Student: What is the target, and where does the binder sit?

Tutor: It is a PemK/MazF family toxin from a type II toxin-antitoxin system of Paenibacillaceae. The site is mostly helical surface toward its C-terminus, with a neighboring patch from the middle of the chain.

Student: Here is the target sequence: MILGGETLSSFRKQEWNQGRSFKRGEVYFVKLPPEPQIGNETSKVMHGDHRVVVLYDSTYPRKTVTVVPITSLNNKLGQPKQTLPNDLKLFKTDYNNAGTPFKGTIMNDSLIKPEQIRTISRDYLERHVGEMLPEDMTQLDLRLISVLSLENTIQKLIERRVEELSRINDKDSAREMD

And here is the starting design, a 63-residue minibinder: PRRVDGEGSRRSLGLFQRFLRFYASRLGEDHPETKELARFVAEQIGLANMEPEDRALAERALR

Predicted structure:
């Protein structure tokens, strides 16, 4: 059966992924498609074979998943790659020293690139590799606040919460009977 | 023990230092939520990465 240029391999991947739930913090192999060529510009959008971390839970019939790609920290010559301010380093030793399900999630010192966040078809997710350490997920979240420019909104929510807590604190002090 | 990369997330560091100052000024350094935030900042940001005044604030709150 051939539908819209899909191959048999693509059809099998769709069946595989329909039966799975993807959880925040899980890491999968993926083959990211390239961006269409526009003029002579070289795209900086990551493509090809990568590990990705899932950012939110995705259960069928949801057909999409939101991910952040992971790449090696060093190039093929063993030299550190240039990093962006919001990149997060992942260290092999931290993962090797952790047990299941973290061991083996990365095989080399790696770099998560939060600015490359994207939504893809869940059919692009291949083998489950492992899970991010909770501490690294927290650090990724902190980087996403900056990447998504959420600082002002979060500050407003924090200020509202603190002012409400301040009013509660003042009421408790005024009611002090002992 | 996990390394904390202060150079890689300067904006996040600055944001949480401002949160800590705001909590301390409005709720007090002894308030349970100020202490919880100080603990989070110490664990996720690292005391060594903080500006001196904010580091001192966090240390007082954690006592």
């Amino acid at each position: 059966m051939i539908l819209g240029g899909e191959t048999l391999s693509s059809f099998r991947k769709q069946e595989w992924n329909q039966g799975r739930s993807f959880k925040r913090g899980e890491v999968y192999f993926v083959k990211l498609p390239p961006e269409p060529q526009i003029g002579n510009e070289t795209s900086k959008v990551m493509h090809g074979d990568h590990r990705v971390v899932v950012l939110y839970d995705s259960t069928y019939p949801r057909k999409t998943v939101t991910v952040v790609p992971i790449t090696s920290l060093n190039n093929k010559l063993g030299q550190p790659k240039q990093t962006l301010p919001n990149d997060l380093k992942l260290f092999k030793t931290d993962y090797n020293n952790a047990g299941t399900p973290f061991k083996g999630t990365i095989m080399n010192d790696s770099l998560i690139k939060p600015e490359q966040i994207r939504t893809i078809s869940r059919d692009y997710l291949e083998r489950h590799v492992g899970e991010m350490l909770p501490e690294d997920m927290t650090q990724l979240d902190l980087r996403l606040i900056s990447v998504l420019s959420l600082e002002n909104t979060i500050q407003k929510l924090i200020e509202r919460r603190v002012e409400e807590l301040s009013r509660i604190n003042d009421k408790d002090s005024a009611r002090e009977m002992d | 023990p996990r390394r904390v990369d202060g150079e890689g997330s300067r904006r996040s560091l600055g944001l949480f230092q401002r949160f800590l100052r705001f909590y301390a000024s409005r709720l007090g350094e002894d308030h349970p939520e100020t202490k919880e935030l100080a603990r989070f900042v110490a664990e996720q940001i690292g005391l060594a990465n903080m500006e001196p005044e904010d580091r001192a604030l966090a240390e007082r709150a954690l006592r």

Tutor: None of these binders has been made or tested; all structures and binding effects are predictions.

Student: How does F40M in the binder's second helix affect binding?

Tutor: Negatively, by prediction. F40 rests against the target's T138, while the methionine variant has no reliable placement, so its contacts can't explain the loss. The start remains our working design, the best so far.

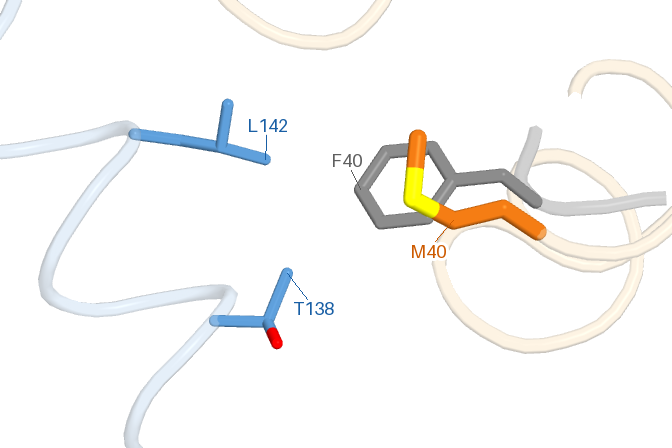
F40M near target T138 and L142, with the old side chain gray, the new one orange and target residues blue. Here and below, any dashes link polar atoms that lie close in one sampled model; the description keeps to bonds found in a majority of the models.

Student: What is expected of Y23R, in the first helix, relative to the working design?

Tutor: Binding is likely impaired. Y23 lies against the target's I158 and V162, and with arginine the pose becomes uncertain. A charged side chain presumably suits that nonpolar patch less than a ring does. Y23 stays.

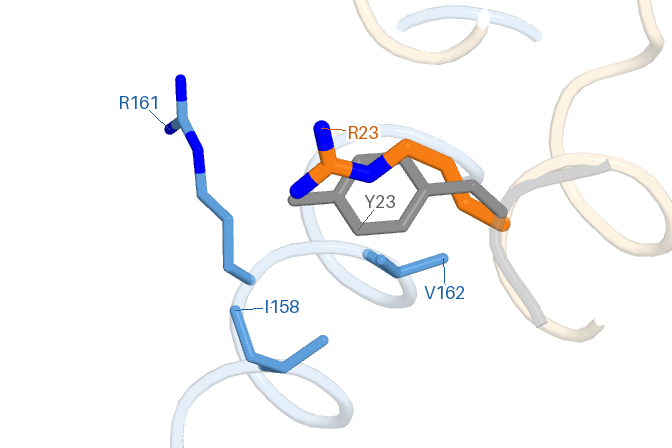
Y23R, laid onto the earlier design's pose, with target I158, R161 and V162.

Student: Does L15Y, in the same helix, strengthen the binder's hold?

Tutor: Yes, predicted binding is stronger. Leucine touches only the target's E151. Tyrosine keeps that contact, reaches I145 and hydrogen-bonds to the backbone of L142, so its longer ring and polar tip both seem useful. Elsewhere, binder S12 trades its bond with L142 for one with target N86, and binder L13 meets L142. The binder gives up R11's salt bridge to E151 and Q44's contact with target T138. L15Y joins the working design.

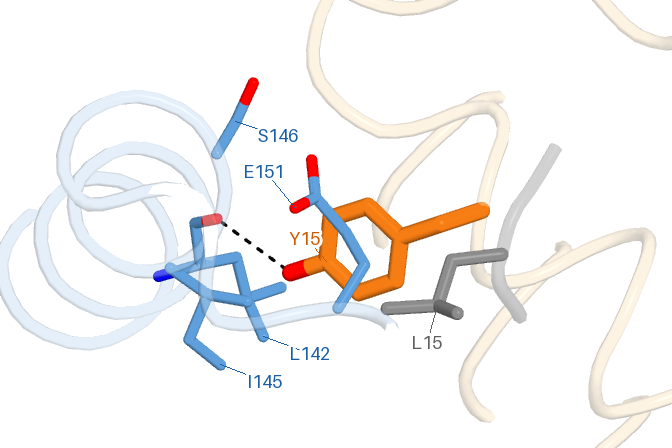
L15Y with target L142, I145, S146 and E151.

Student: What's the effect of D5S, in the binder's opening loop?

Tutor: Neutral, as modelled. D5 leans on the target's K89, whereas serine finds no lasting partner. Binder S12 also loses its hydrogen bond to target N86, so neither contact looks essential. We keep D5.

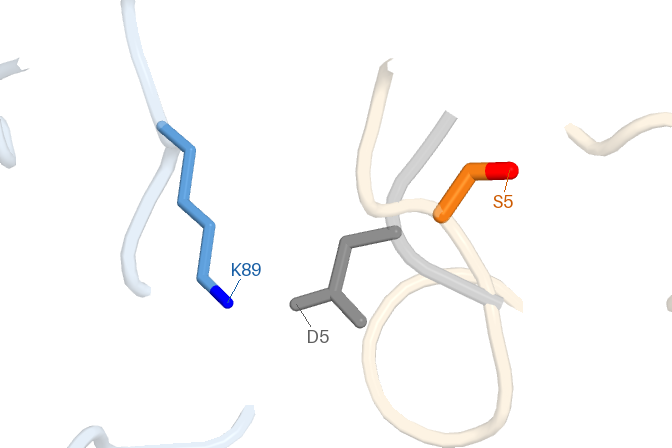
D5S beside target K89.

Student: How should S12I, in the first helix, compare with the working design?

Tutor: It is expected to bind less well. Serine touches and hydrogen-bonds to target N86; isoleucine sits against target L142 and R143. Binder L13 loses both of those partners, although binder Q44 regains target T138. The bulkier side chain may be displacing its neighbor. S12 stays.

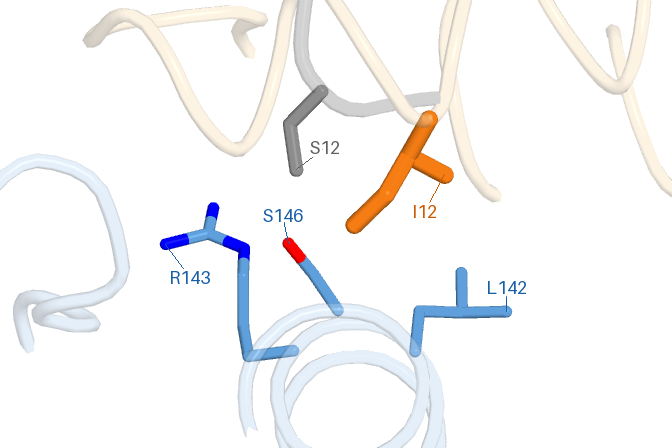
S12I with target L142, R143 and S146, the old binder laid onto the new pose.

Student: Does F22T, farther along that helix, tighten binding?

Tutor: Yes, according to the prediction. Phenylalanine spans the target's I158, E159 and V162. Threonine retains I158 and hydrogen-bonds to target Q155. Binder R18 now touches Q155 too and bonds to target N152, while binder R26 loses its salt bridge to target E163. A small polar residue may let this stretch settle against those amide side chains. F22T is carried forward with L15Y.

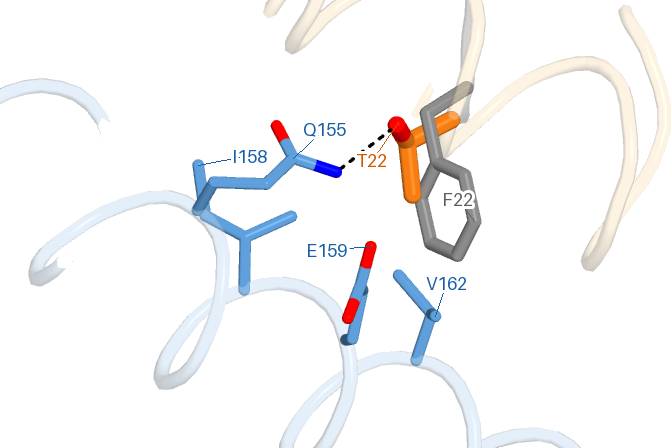
F22T with target Q155, I158, E159 and V162.

Student: What's the effect of L13I in the first helix?

Tutor: Negative, as computed. Leucine lies against target L142 and R143, but isoleucine holds neither steadily, perhaps because it branches closer to the backbone. Binder R11 gains contacts with target S146 and E151, yet binder R2 and S12 let go of target E135 and N86, respectively. We keep L13.

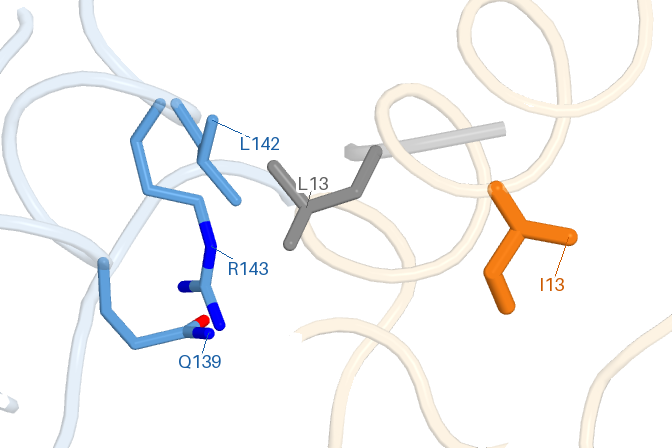
L13I with target Q139, L142 and R143.

Student: What outcome is expected for T22R?

Tutor: Likely poorer binding than the working design. Arginine forms a salt bridge with target E159, and binder R26 recovers its bridge to E163. But threonine's contacts with target Q155 and I158 go, as do binder R18's with N152 and Q155. The added charge pairs apparently don't repay those losses, so T22 stays.

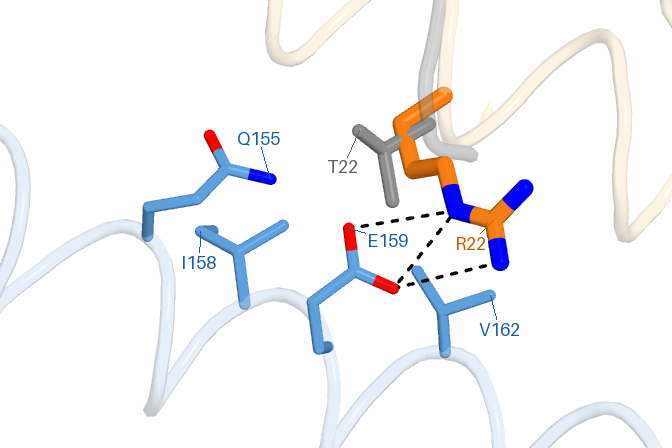
T22R with target Q155, I158, E159 and V162.

Student: Does R26E, late in the first helix, strengthen the hold?

Tutor: No, predicted binding gets weaker. Both residues touch target V162, and the glutamate adds a backbone hydrogen bond with target S166, so the contacts alone don't explain it. One plausible cause is repulsion from the target's nearby E163. R26 stays.

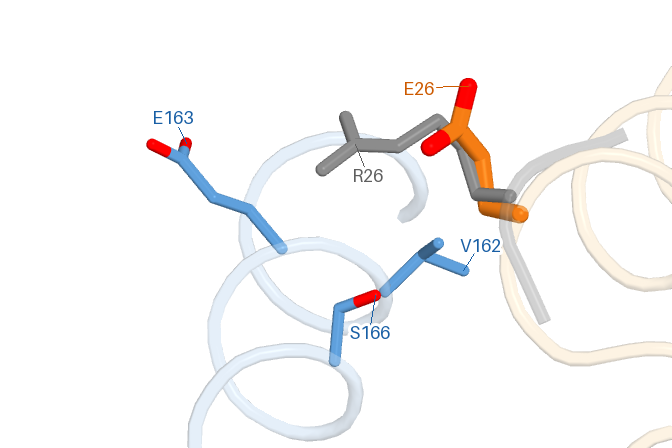
R26E with target V162, E163 and S166.

Student: What's the effect of F40M now that the working design carries Y15 and T22?

Tutor: Neutral, by prediction. Here F40 touches target T138 and L142. Methionine makes no consistent contact, and binder R18 slips off target Q155. Since this edit hurts the starting design, the revised first helix may make the binder less dependent on F40. The edit isn't adopted.

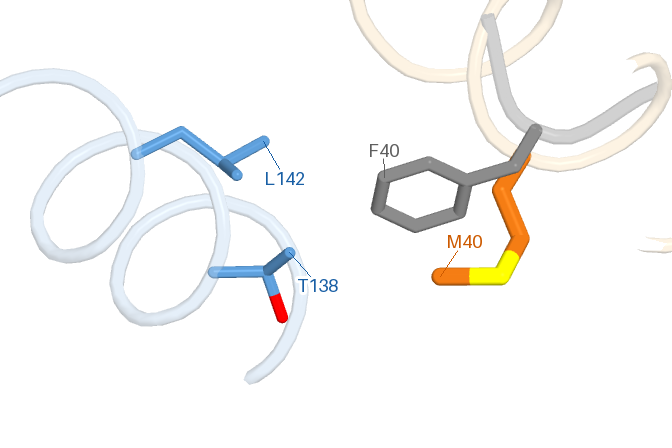
F40M with target T138 and L142.

Student: And how does F40W compare with the working design?

Tutor: Expected binding is comparable. Tryptophan only grazes target T138 and gives up L142, while binder L13 and R18 lose their packing on target R143 and Q155, respectively. The larger ring brings no evident benefit, so F40 remains.

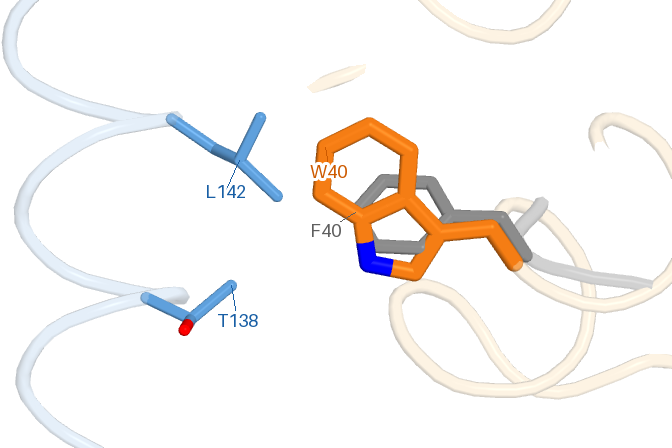
F40W with target T138 and L142.

Student: Does R3Q, in the opening loop, make binding stronger?

Tutor: No, modelled binding stays roughly where it is. Glutamine keeps arginine's contact with target F91 but not its hydrogen bond to T93, and binder R26 regains its salt bridge with target E163. The charge at position 3 seems dispensable, though the working design keeps R3.

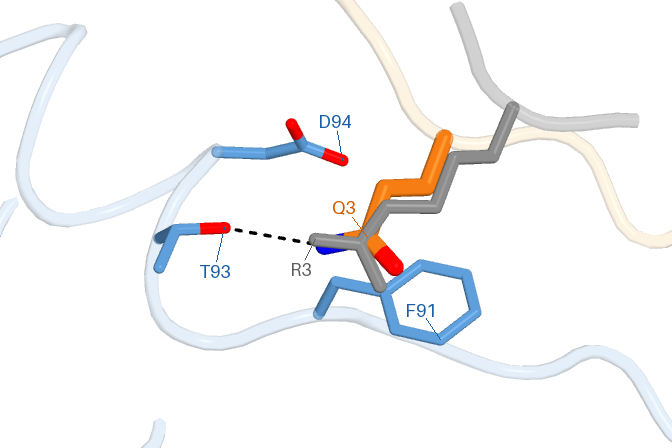
R3Q with target F91, T93 and D94.

Student: Briefly, what's the effect of F16L in the first helix?

Tutor: Positive, and the predicted gain is large. Both side chains rest on target L142 and no other contact changes, so the contacts don't account for it. Leucine may fit that nonpolar spot more comfortably or favor the helix, but that is inference. F16L enters the working design.

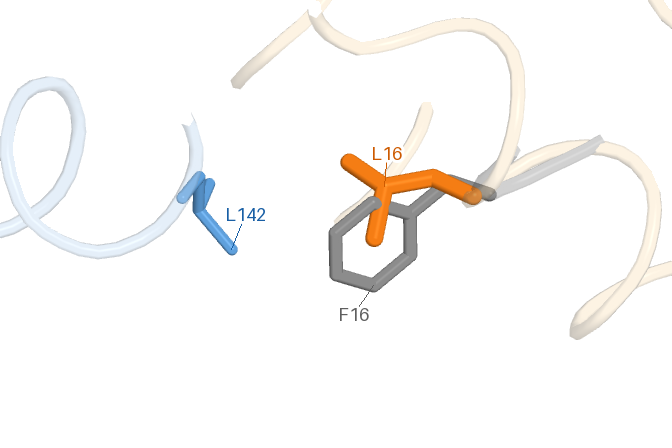
F16L beside target L142.

Student: What should we expect from Y23F?

Tutor: Likely much the same binding as the working design. Phenylalanine covers target I158 and V162 just as tyrosine does. Taken with Y23R, that suggests the nonpolar ring matters and the hydroxyl adds little. Y23 stays.

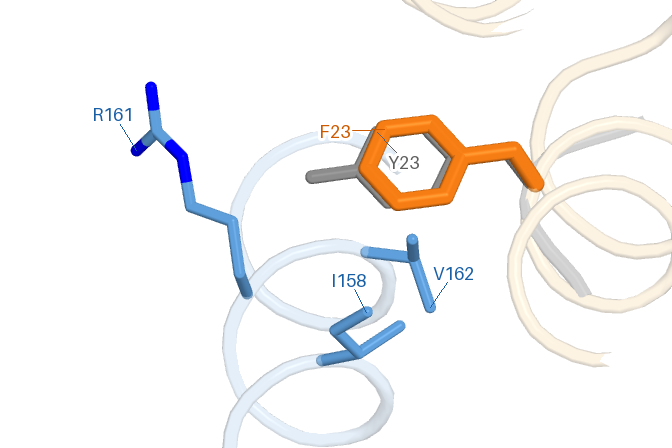
Y23F with target I158, R161 and V162.

Student: Does S12W give the binder a firmer hold?

Tutor: No, computed binding weakens. Tryptophan leaves target N86 for L142 and R143 and makes a backbone hydrogen bond with target S146. Binder Y15 gains packing on L142, but binder R3 and S9 lose hydrogen bonds to target T93 and R143, and binder R11 comes off target P85. As with isoleucine, bulk here seems to disturb surrounding contacts. We keep serine.

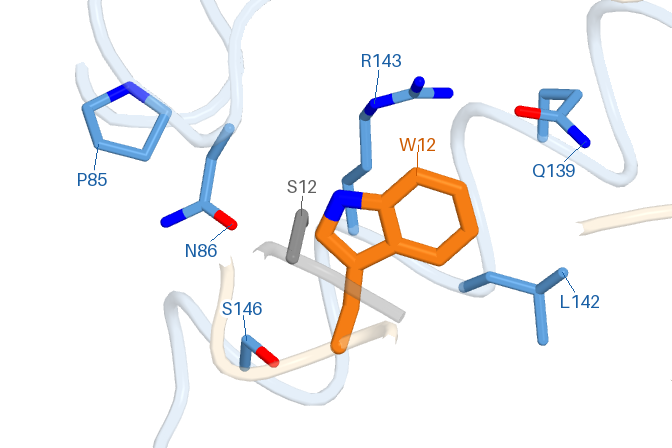
S12W with target P85, N86, Q139, L142, R143 and S146.

Student: What does L27I, at the far end of the first helix, do to binding?

Tutor: Little, as predicted. Leucine touches target V162, L165 and S166. Isoleucine keeps the two nonpolar partners, which may be enough, and binder R26 picks up a backbone hydrogen bond with S166. L27 stays.

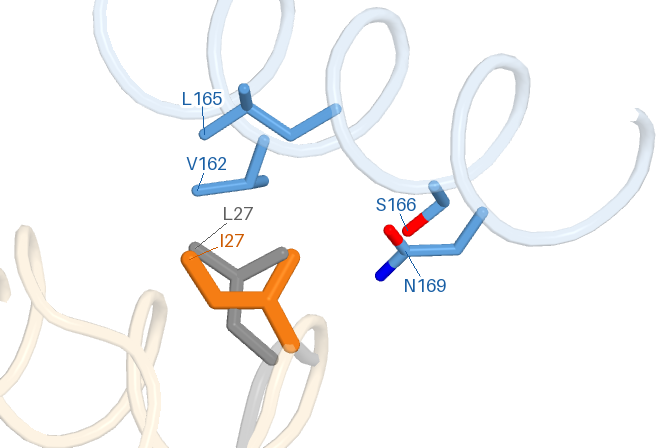
L27I with target V162, L165, S166 and N169.

Student: Which design ranks best overall?

Tutor: The one combining L15Y, F16L and F22T. Its predicted binding is far better than the start's, and its interface is modelled with confidence. Its sequence is: PRRVDGEGSRRSLGYLQRFLRTYASRLGEDHPETKELARFVAEQIGLANMEPEDRALAERALR

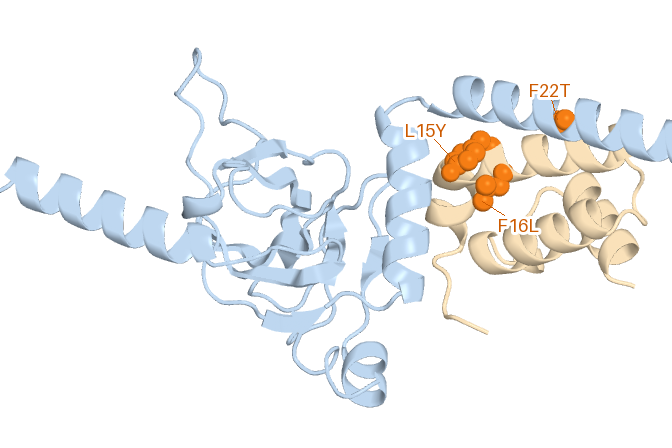
The whole final complex, with the target pale blue, the binder pale orange and the side chains from L15Y, F16L and F22T as orange spheres.

Student: So what does this target want from a binder?

Tutor: The predictions favor a first helix that lays nonpolar side chains along the target's L142, I145, I154, I158, V162 and L165, with hydrogen bonds alongside. On the binder, that means leucine at 13 and 16 against L142, and tyrosine at 15 reaching its backbone. Threonine suits 22, where it and R18 engage target Q155. Position 23 accepts tyrosine or phenylalanine, and 27 leucine or isoleucine. Binder F19, E33 and Q44 also line the interface, but no variant probes them.

The binder's loop positions 3 and 5 look tolerant, as does 40 once Y15 and T22 are present. The predictions argue against bulk in place of serine at 12, isoleucine at 13, phenylalanine at 16 or 22, arginine at 22 or 23, and glutamate in place of arginine at 26.